# An antibody Fv against a bacterial transcriptional regulator

The target, a bacterial transcriptional regulator or one domain of it: MALTSDFKKTIRDRAQNDKSFRQALLIEAVSELLADNLDVAKSLLRDYINATIAFEPLAKKIHKNSKSLQRMFSKSGNPTAESLFSVISVLQEAEGIKLTVSVAH

The starting antibody Fv: VH: EVQLQQSGAELVKPGASVKISCKASGYTFTSYFMNWVKQSRGKSLEWIGYISTGNGYTNYNQRFKGKATLTVDKSSSTAYIQLNSLTSEDSAVYYCARARIPYIRGMDYWGQGTSVTVSS VL: DIVMTQTTSSLSASLGDRVTISCRASQDVDNWLNWYQQKPDGTVKLLLYYANKLYSGVPSRFSGSGSGTDYSLTISNLEPEDIATYYCQQLFGETLTFGGGTKLEIK

Structure prediction before any mutation:
Amino acid sequence: MALTSDFKKTIRDRAQNDKSFRQALLIEAVSELLADNLDVAKSLLRDYINATIAFEPLAKKIHKNSKSLQRMFSKSGNPTAESLFSVISVLQEAEGIKLTVSVAH
Amino acid sequence: EVQLQQSGAELVKPGASVKISCKASGYTFTSYFMNWVKQSRGKSLEWIGYISTGNGYTNYNQRFKGKATLTVDKSSSTAYIQLNSLTSEDSAVYYCARARIPYIRGMDYWGQGTSVTVSS
Amino acid sequence: DIVMTQTTSSLSASLGDRVTISCRASQDVDNWLNWYQQKPDGTVKLLLYYANKLYSGVPSRFSGSGSGTDYSLTISNLEPEDIATYYCQQLFGETLTFGGGTKLEIK
């Protein structure tokens, strides 16, 4: 069964209309990468990208093919570290923020 | 440590209103969303809604629109739920529960619960 | 609303046992499913998110499995502090909904 318009519409609507929600989504995606949860991180990044810049413009900014980028972030995709960090860099710039890392003990 | 401290139990008459507080400590209040959950005796948990603590946006379960009003006071790191026009069906324990992002993350810390009893 | 069903309302087990608690959704929730523990004193804790991801600080004897409409929580090597009611919760739909709970008692 496809994850379809109702779930995506809710996330998209919130991210488009609530900057705090959109920023939290990006922050949590990076946190999941640091926790070695790539499947969750890809899901969050897809939602963020689809709600904001979209895949085709993003792919142009990082000099990648749009279909290849979409496949990398699909459920079965396995993006390279280079692709992940290029995407995160563009998303930070588009959001107007700088993510930093701190230690939690 | 993360704590959500709720106000004490309420015994109220039908038709009254009650306002429950949830004071947060141990974390940056505006970095998390606040949910409210109802638990009636012998029934499961019901999600009431959430409030964005940073900007006051609310989203309600349709079943609680008109019954519940969610607010925050950022200066005291406190979230509130007001319940109006109380009936015996509103008798329950009410929890506040933070989540990093609604619809994506779980409610990772909960208040101790506030019992509301509506009786004549 | 998406209805979450936990058909077992209570179960008893011995210390050291392995138990599995089931949760079924009325439609596919694509792993957007959490598990919570509610202690007898009312204290609620998040155990698992995204069906099988362990929340920080939760013992590894808790694990989650399933997909689509069918999900499970497994508790291995039961300890006395595991006396609680366990709830599943979906985050796929616009209205967040919980299962009816499964009360676990230890003999």
């Amino acid at each position: 069964m496809a994850l379809t318009s109702d779930f995506k519409k809710t996330i998209r609507d919130r991210a488009q209309n609530d900057k705090s929600f959109r920023q939290a989504l990006l922050i949590e995606a990076v946190s999941e990468l640091l926790a070695d949860n790539l499947d969750v991180a890809k899901s969050l990044l897809r939602d963020y990208i689809n709600a904001t810049i979209a895949f085709e413009p993003l792919a142009k900014k990082i000099h990648k093919n749009s279909k290849s980028l979409q496949r990398m972030f699909s459920k079965s995709g396995n993006p390279t570290a280079e692709s992940l960090f290029s995407v995160i860099s563009v998303l930070q710039e588009a959001e107007g923020i700088k993510l930093t890392v701190s230690v939690a003990h | 440590e993360v704590q959500l401290q709720q106000s004490g139990a309420e015994l109220v008459k039908p038709g009254a209103s009650v306002k429950i507080s949830c004071k947060a400590s141990g974390y940056t209040f505006t970095s998390y969303f606040m949910n409210w959950v109802k638990q009636s005796r012998g029934k499961s948990l019901e999600w009431i809604g959430y409030i964005s603590t940073g900007n006051g946006y609310t989203n309600y379960n349709q079943r609680f629109k008109g019954k519940a009003t969610l607010t925050v006071d950022k200066s005291s790191s406190t979230a509130y739920i007001q319940l109006n026009s109380l009936t015996s069906e509103d008798s329950a324990v009410y929890y506040c529960a933070r989540a990093r992002i609604p619809y994506i993350r779980g409610m990772d810390y909960w208040g101790q619960g506030t019992s509301v009893t509506v009786s004549s | 609303d998406i209805v979450m069903t936990q058909t077992t309302s209570s179960l008893s087990a011995s210390l050291g046992d392995r138990v599995t608690i089931s949760c079924r959704a009325s439609q596919d929730v694509d792993n957007w499913l959490n598990w919570y523990q509610q202690k007898p004193d009312g204290t609620v804790k998040l155990l698992l998110y995204y069906a099988n991801k362990l929340y920080s600080g939760v013992p590894s004897r808790f694990s989650g499995s399933g997909s689509g409409t069918d999900y499970s929580l497994t508790i291995s090597n039961l300890e006395p502090e595991d006396i609680a009611t366990y709830y599943c919760q979906q985050l796929f739909g616009e209205t967040l909904t919980f299962g009816g709970g499964t009360k676990l008692e230890i003999k």

The site is mostly helical. It mixes nonpolar residues (I11, F21, L25, V40, L44) with acidic ones (D18, E28, E32, D39) and the basic R14 and K75. Binder residues carry H: for the heavy chain or L: for the light chain, and target residues have no prefix. Numbering runs sequentially along each chain.

All structures and binding changes here are computed, and none is measured in a lab. Each step makes one substitution in the parent, the best design up to that point.

## The light-chain loops

Is L:L91D bad news for binding? Yes, predicted binding suffers badly. The leucine, in CDR-L3, only grazes F7, and with aspartate the complex has no reliable pose. So faint a contact hardly explains the loss, though a charge may be poorly tolerated where a nonpolar side chain helps support the loop.

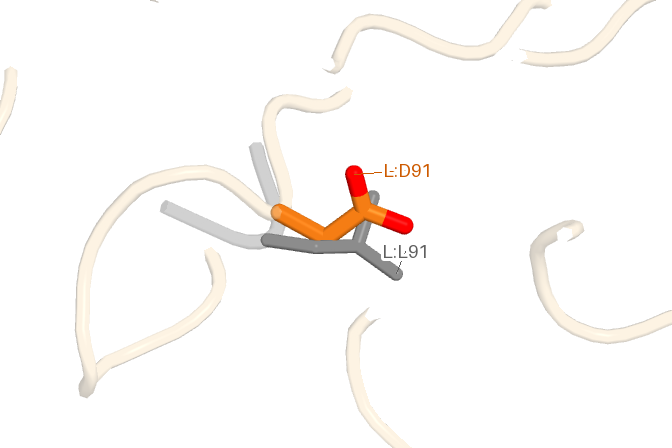
L:L91D in close-up, with the old side chain gray and the new one orange; target residues are blue in these views, but none is near enough to appear here. These views use one predicted model apiece and draw its polar contacts as dashes; a bond that most other predictions lack is treated as absent in the text.

Does L:Y50E make the binder stickier? No, it is predicted to be far less sticky. The CDR-L2 tyrosine rests against V40, while the glutamate variant finds no dependable placement. Glutamate probably covers the valine poorly and brings a negative charge close to D39.

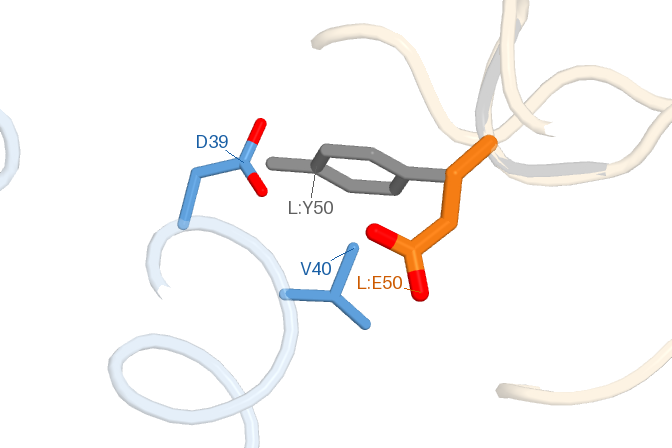
L:Y50E laid onto the parent's pose, with target D39 and V40.

Is L:L91V a gain or a loss for binding? A predicted gain, and this variant becomes the parent. Valine brushes F7 as lightly as leucine does, and H:R100 loses its contact with A24, so the contacts do not account for the improvement. Taken with the aspartate result, it suggests that this CDR-L3 position suits a compact nonpolar side chain.

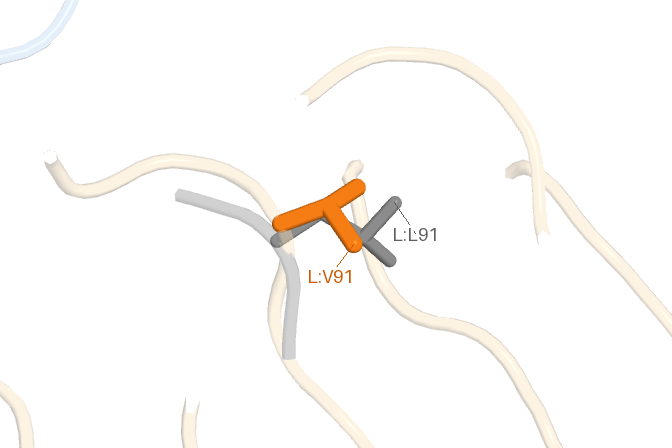
L:L91V, with no target residue close enough to be drawn.

## Heavy-chain contacts across the site

Does H:Y103G give the target a stronger partner than the parent? No, a weaker one is predicted. The CDR-H3 tyrosine lies against T10, whereas glycine makes no lasting contact. Removing the ring takes away packing surface and may also loosen the loop.

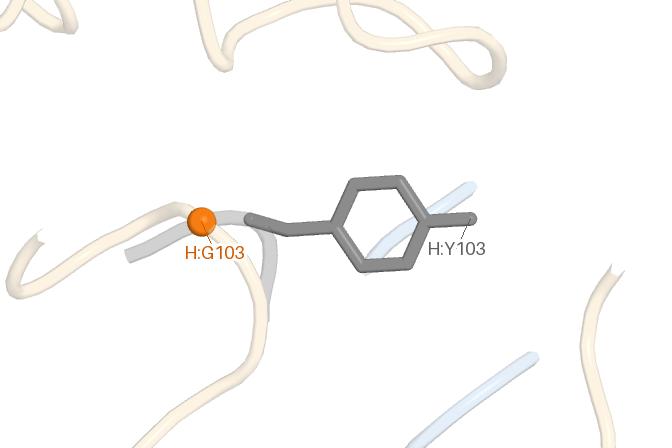
H:Y103G, with the parent laid onto the variant's pose and no target residue near enough to show.

Does H:N55S spell trouble for binding? No, the predicted effect is neutral, and the parent stays. Serine keeps the hydrogen bond that this CDR-H2 asparagine makes to D18, and H:S52 also bonds to that aspartate. Either small polar donor seems to serve, with no clear benefit from the added bond.

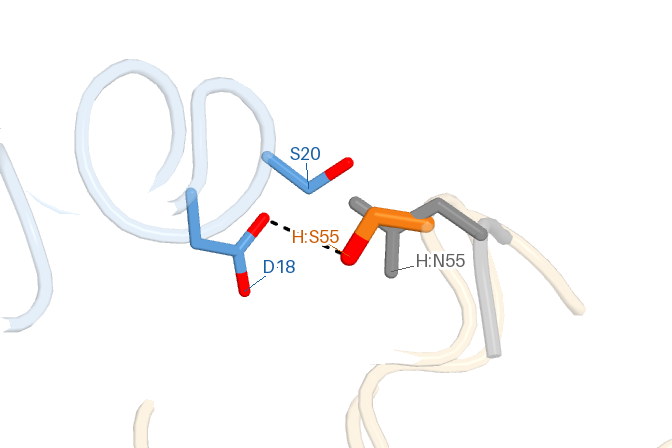
H:N55S beside target D18 and S20.

Does the binder hold on more tightly with H:R100G? No, its predicted hold is much weaker. This CDR-H3 arginine lies along E28 and forms a salt bridge with it, and the glycine variant has no trustworthy pose. Glycine gives up both charge and bulk, so this step alone cannot say which matters more.

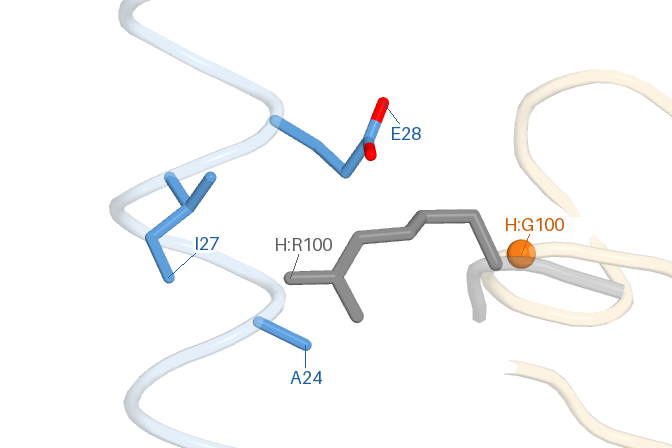
H:R100G with target A24, I27 and E28.

Does H:F33H count as a gain or a loss? A loss, by prediction. The CDR-H1 phenylalanine packs against F21, but the smaller, more polar histidine finds no steady partner. The pose shifts: H:P102 meets L25 and E28, while H:I101 leaves L25 and H:R105 stops packing against E32. Histidine apparently surrenders the aromatic contact without supplying a replacement.

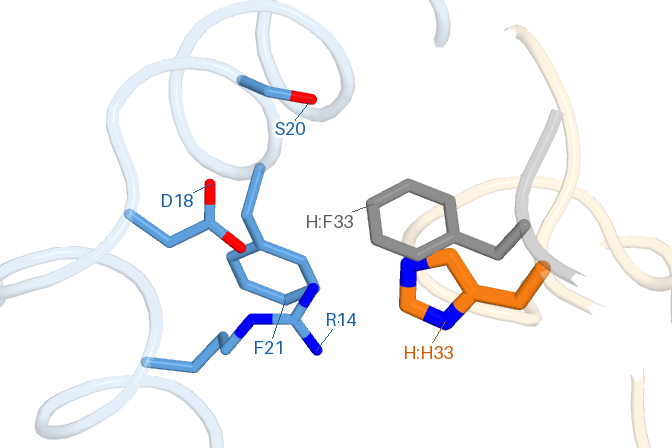
H:F33H with target R14, D18, S20 and F21.

## In and around the loops facing T10 and R14

Is the L:E94Y variant a stronger partner for the target? No, it is predicted to be about equivalent and is not kept. The CDR-L3 glutamate just skims T10. Tyrosine settles against that threonine and adds a hydrogen bond to R14 that involves the backbone. These new contacts bring no clear advantage, perhaps because they only offset the loss of an acid near the arginine.

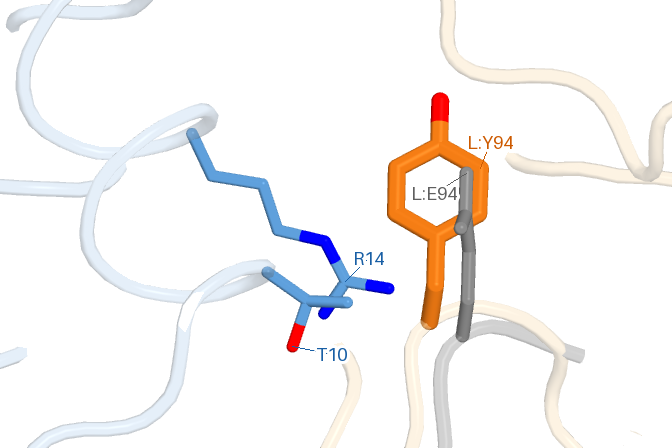
L:E94Y with target T10 and R14.

Should binding be expected to suffer from H:A99I? No, the prediction hardly moves, and alanine stays. Neither side chain at this position near the start of CDR-H3 touches the target consistently, although H:F33 gains a contact with R14. There seems to be room for the extra bulk but little use for it.

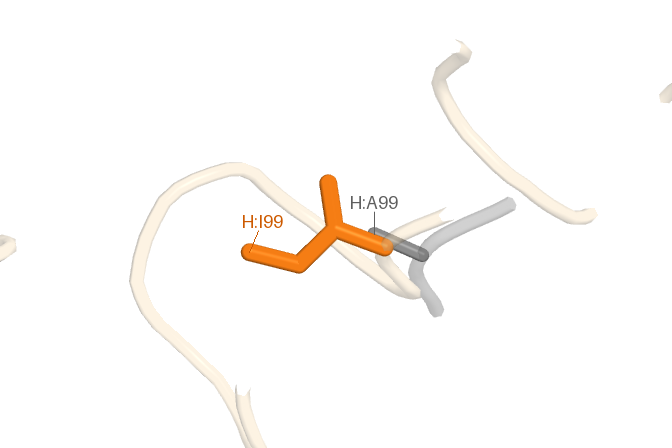
H:A99I, with no target residue within drawing range.

Does H:F33D make for a stickier binder? Yes, it is predicted to be stickier, and it becomes the parent, with L:L91V retained. In CDR-H1, the phenylalanine's packing against F21 gives way to a salt bridge between aspartate and R14. The pose shifts, and L:F92 comes to rest against K8. Histidine and aspartate both give up F21, but only aspartate pairs with the arginine, which plausibly explains their opposite outcomes.

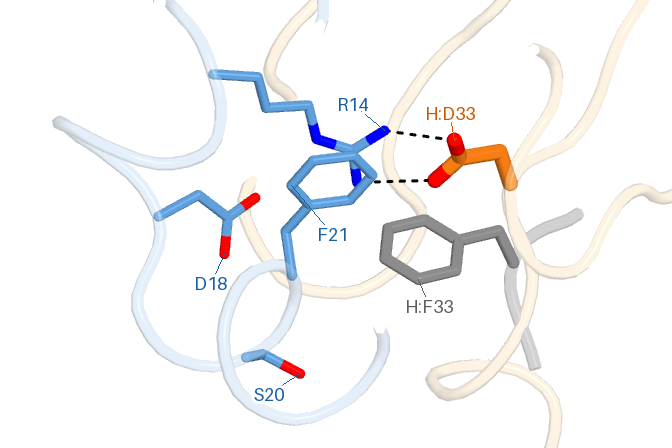
H:F33D with target R14, D18, S20 and F21.

Is H:N59T a plus or a minus for binding? Seemingly neither: the prediction is a wash, and the parent is unchanged. The CDR-H2 asparagine makes only glancing contact with T10, and threonine has no persistent contact at all. Little appears to be at stake in exchanging these two polar residues at the rim.

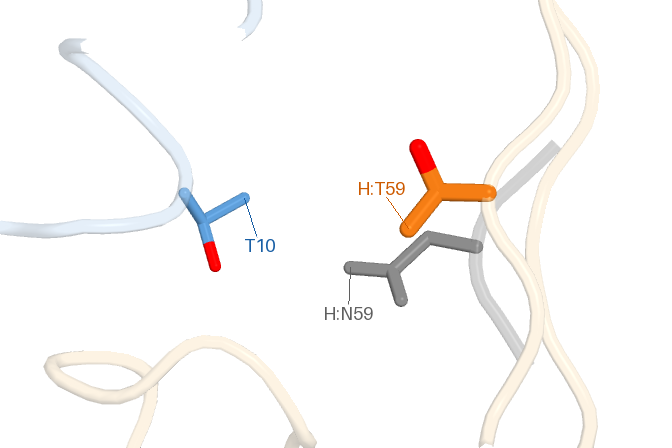
H:N59T near target T10.

## CDR-H3 and CDR-L2 against the helices

Does the target find a stronger partner in H:I104T? No, the two are predicted to be comparable, so isoleucine remains. Both side chains pack against L44 from CDR-H3, and threonine adds a hydrogen bond to E28. Its similar branched shape probably preserves the fit, while the new bond may just repay the cost of a polar group beside nonpolar surface.

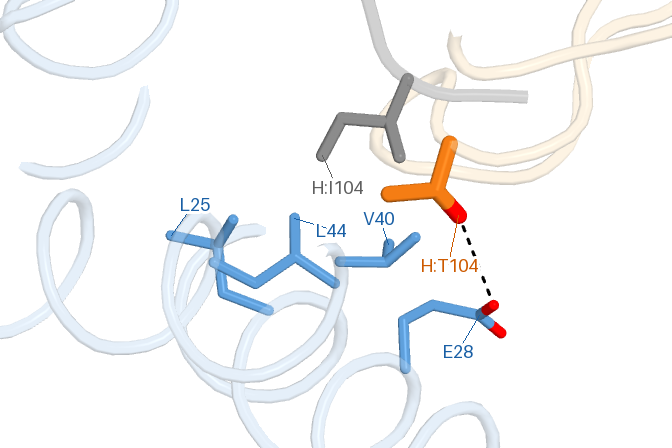
H:I104T among target L25, E28, V40 and L44.

Is L:Y50V unwelcome news for binding? Yes, predicted binding drops. The CDR-L2 tyrosine now spans D39 and V40, but valine reaches only V40, and L:K53 loses its own contact with V40. New contacts from H:P102 to A24 and a hydrogen bond from H:Y103 to D47 do not make up the difference. Since valine costs less than glutamate did, nonpolar character seems helpful here, and a broad ring more so.

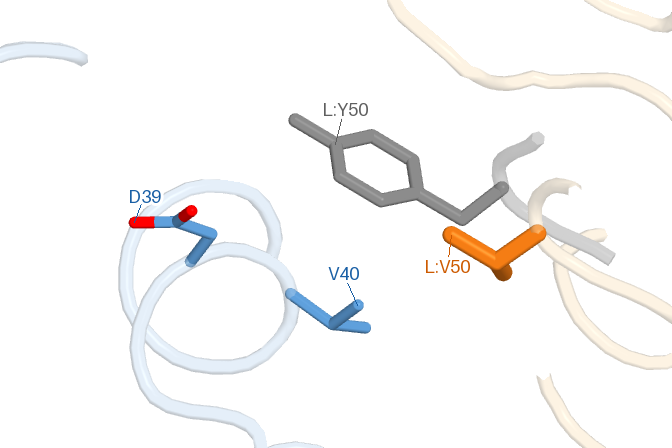
L:Y50V with target D39 and V40.

Does H:P102Y tighten the binder's grip? Yes, a firmer grip is predicted, and the substitution joins the parent. The CDR-H3 proline only brushes R14, and tyrosine makes similarly light contact with K8, T10, I11 and R14. The larger change is next door, where H:Y103 gains packing against F21, L25 and L44, although L:W32 loses touch with S43. Replacing the rigid proline may let the loop seat that neighboring ring on the nonpolar patch.

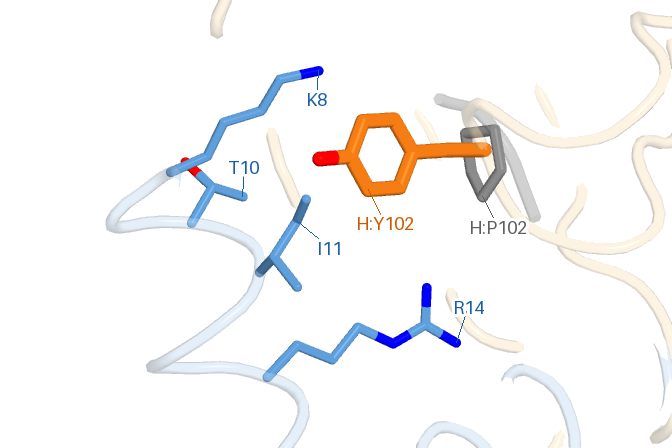
H:P102Y with target K8, T10, I11 and R14.

Does binding gain or lose with H:R100Y? It is predicted to lose, so arginine stays. Tyrosine still packs against E28 from CDR-H3 and also reaches A24, but it cannot form the arginine's salt bridge. L:Y49 stops packing against E32 as well. Added surface contact seems a poor substitute for the charge pair.

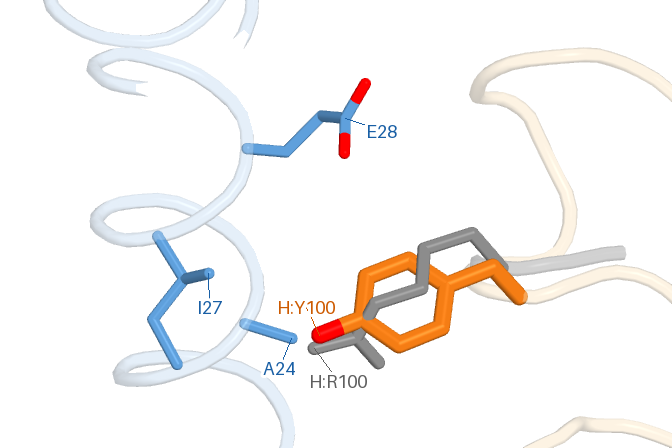
H:R100Y with target A24, I27 and E28.

Does H:R100L offer the target a stronger partner? No, a far weaker one is predicted, and the parent stands. Leucine touches E28 without the salt bridge. Further along CDR-H3, H:Y102 gains packing against I11, but H:Y103 loses I11, F21 and L25. Glycine, tyrosine and leucine all fall short of arginine, which suggests that its pairing with E28 anchors the loop. Tyrosine's extra packing may be why it suffers least.

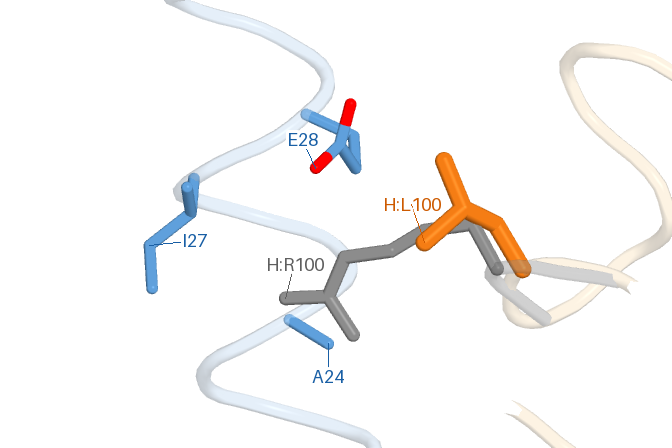
H:R100L with target A24, I27 and E28.

## The whole interface

The best design overall carries L:L91V/H:F33D/H:P102Y. It is predicted to bind far better than the starting Fv, with a confidently modelled interface.

Its sequence: VH: EVQLQQSGAELVKPGASVKISCKASGYTFTSYDMNWVKQSRGKSLEWIGYISTGNGYTNYNQRFKGKATLTVDKSSSTAYIQLNSLTSEDSAVYYCARARIYYIRGMDYWGQGTSVTVSS VL: DIVMTQTTSSLSASLGDRVTISCRASQDVDNWLNWYQQKPDGTVKLLLYYANKLYSGVPSRFSGSGSGTDYSLTISNLEPEDIATYYCQQVFGETLTFGGGTKLEIK

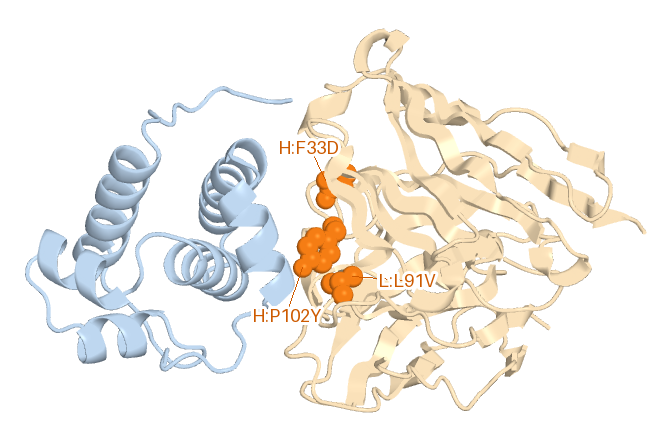
The whole final complex, with the target pale blue, the binder pale orange and the side chains that differ from the start as orange spheres.

What does this target want from a binder? The predictions favor matched charges around a nonpolar center: arginine at H:100 for E28, and aspartate at H:33 for R14. The modelled interface also pairs H:R105 with E28 and E32, L:K53 with D39, and L:D30 with K75, though no step tests those positions.

In the center, the predictions favor tyrosine at H:103, which covers I11, F21, L25 and L44 and hydrogen-bonds to D47, with tyrosine rather than proline beside it at H:102. They also favor a broad aromatic ring at L:50, over D39 and V40, and a compact valine at L:91. Either asparagine or serine at H:55 satisfies D18, while the substitutions tried at H:59, H:99, H:104 and L:94 make little difference.

The predictions argue against an acid at L:50 or L:91, a short nonpolar side chain at L:50, histidine at H:33, glycine at H:103, and any of the uncharged replacements tried for H:R100.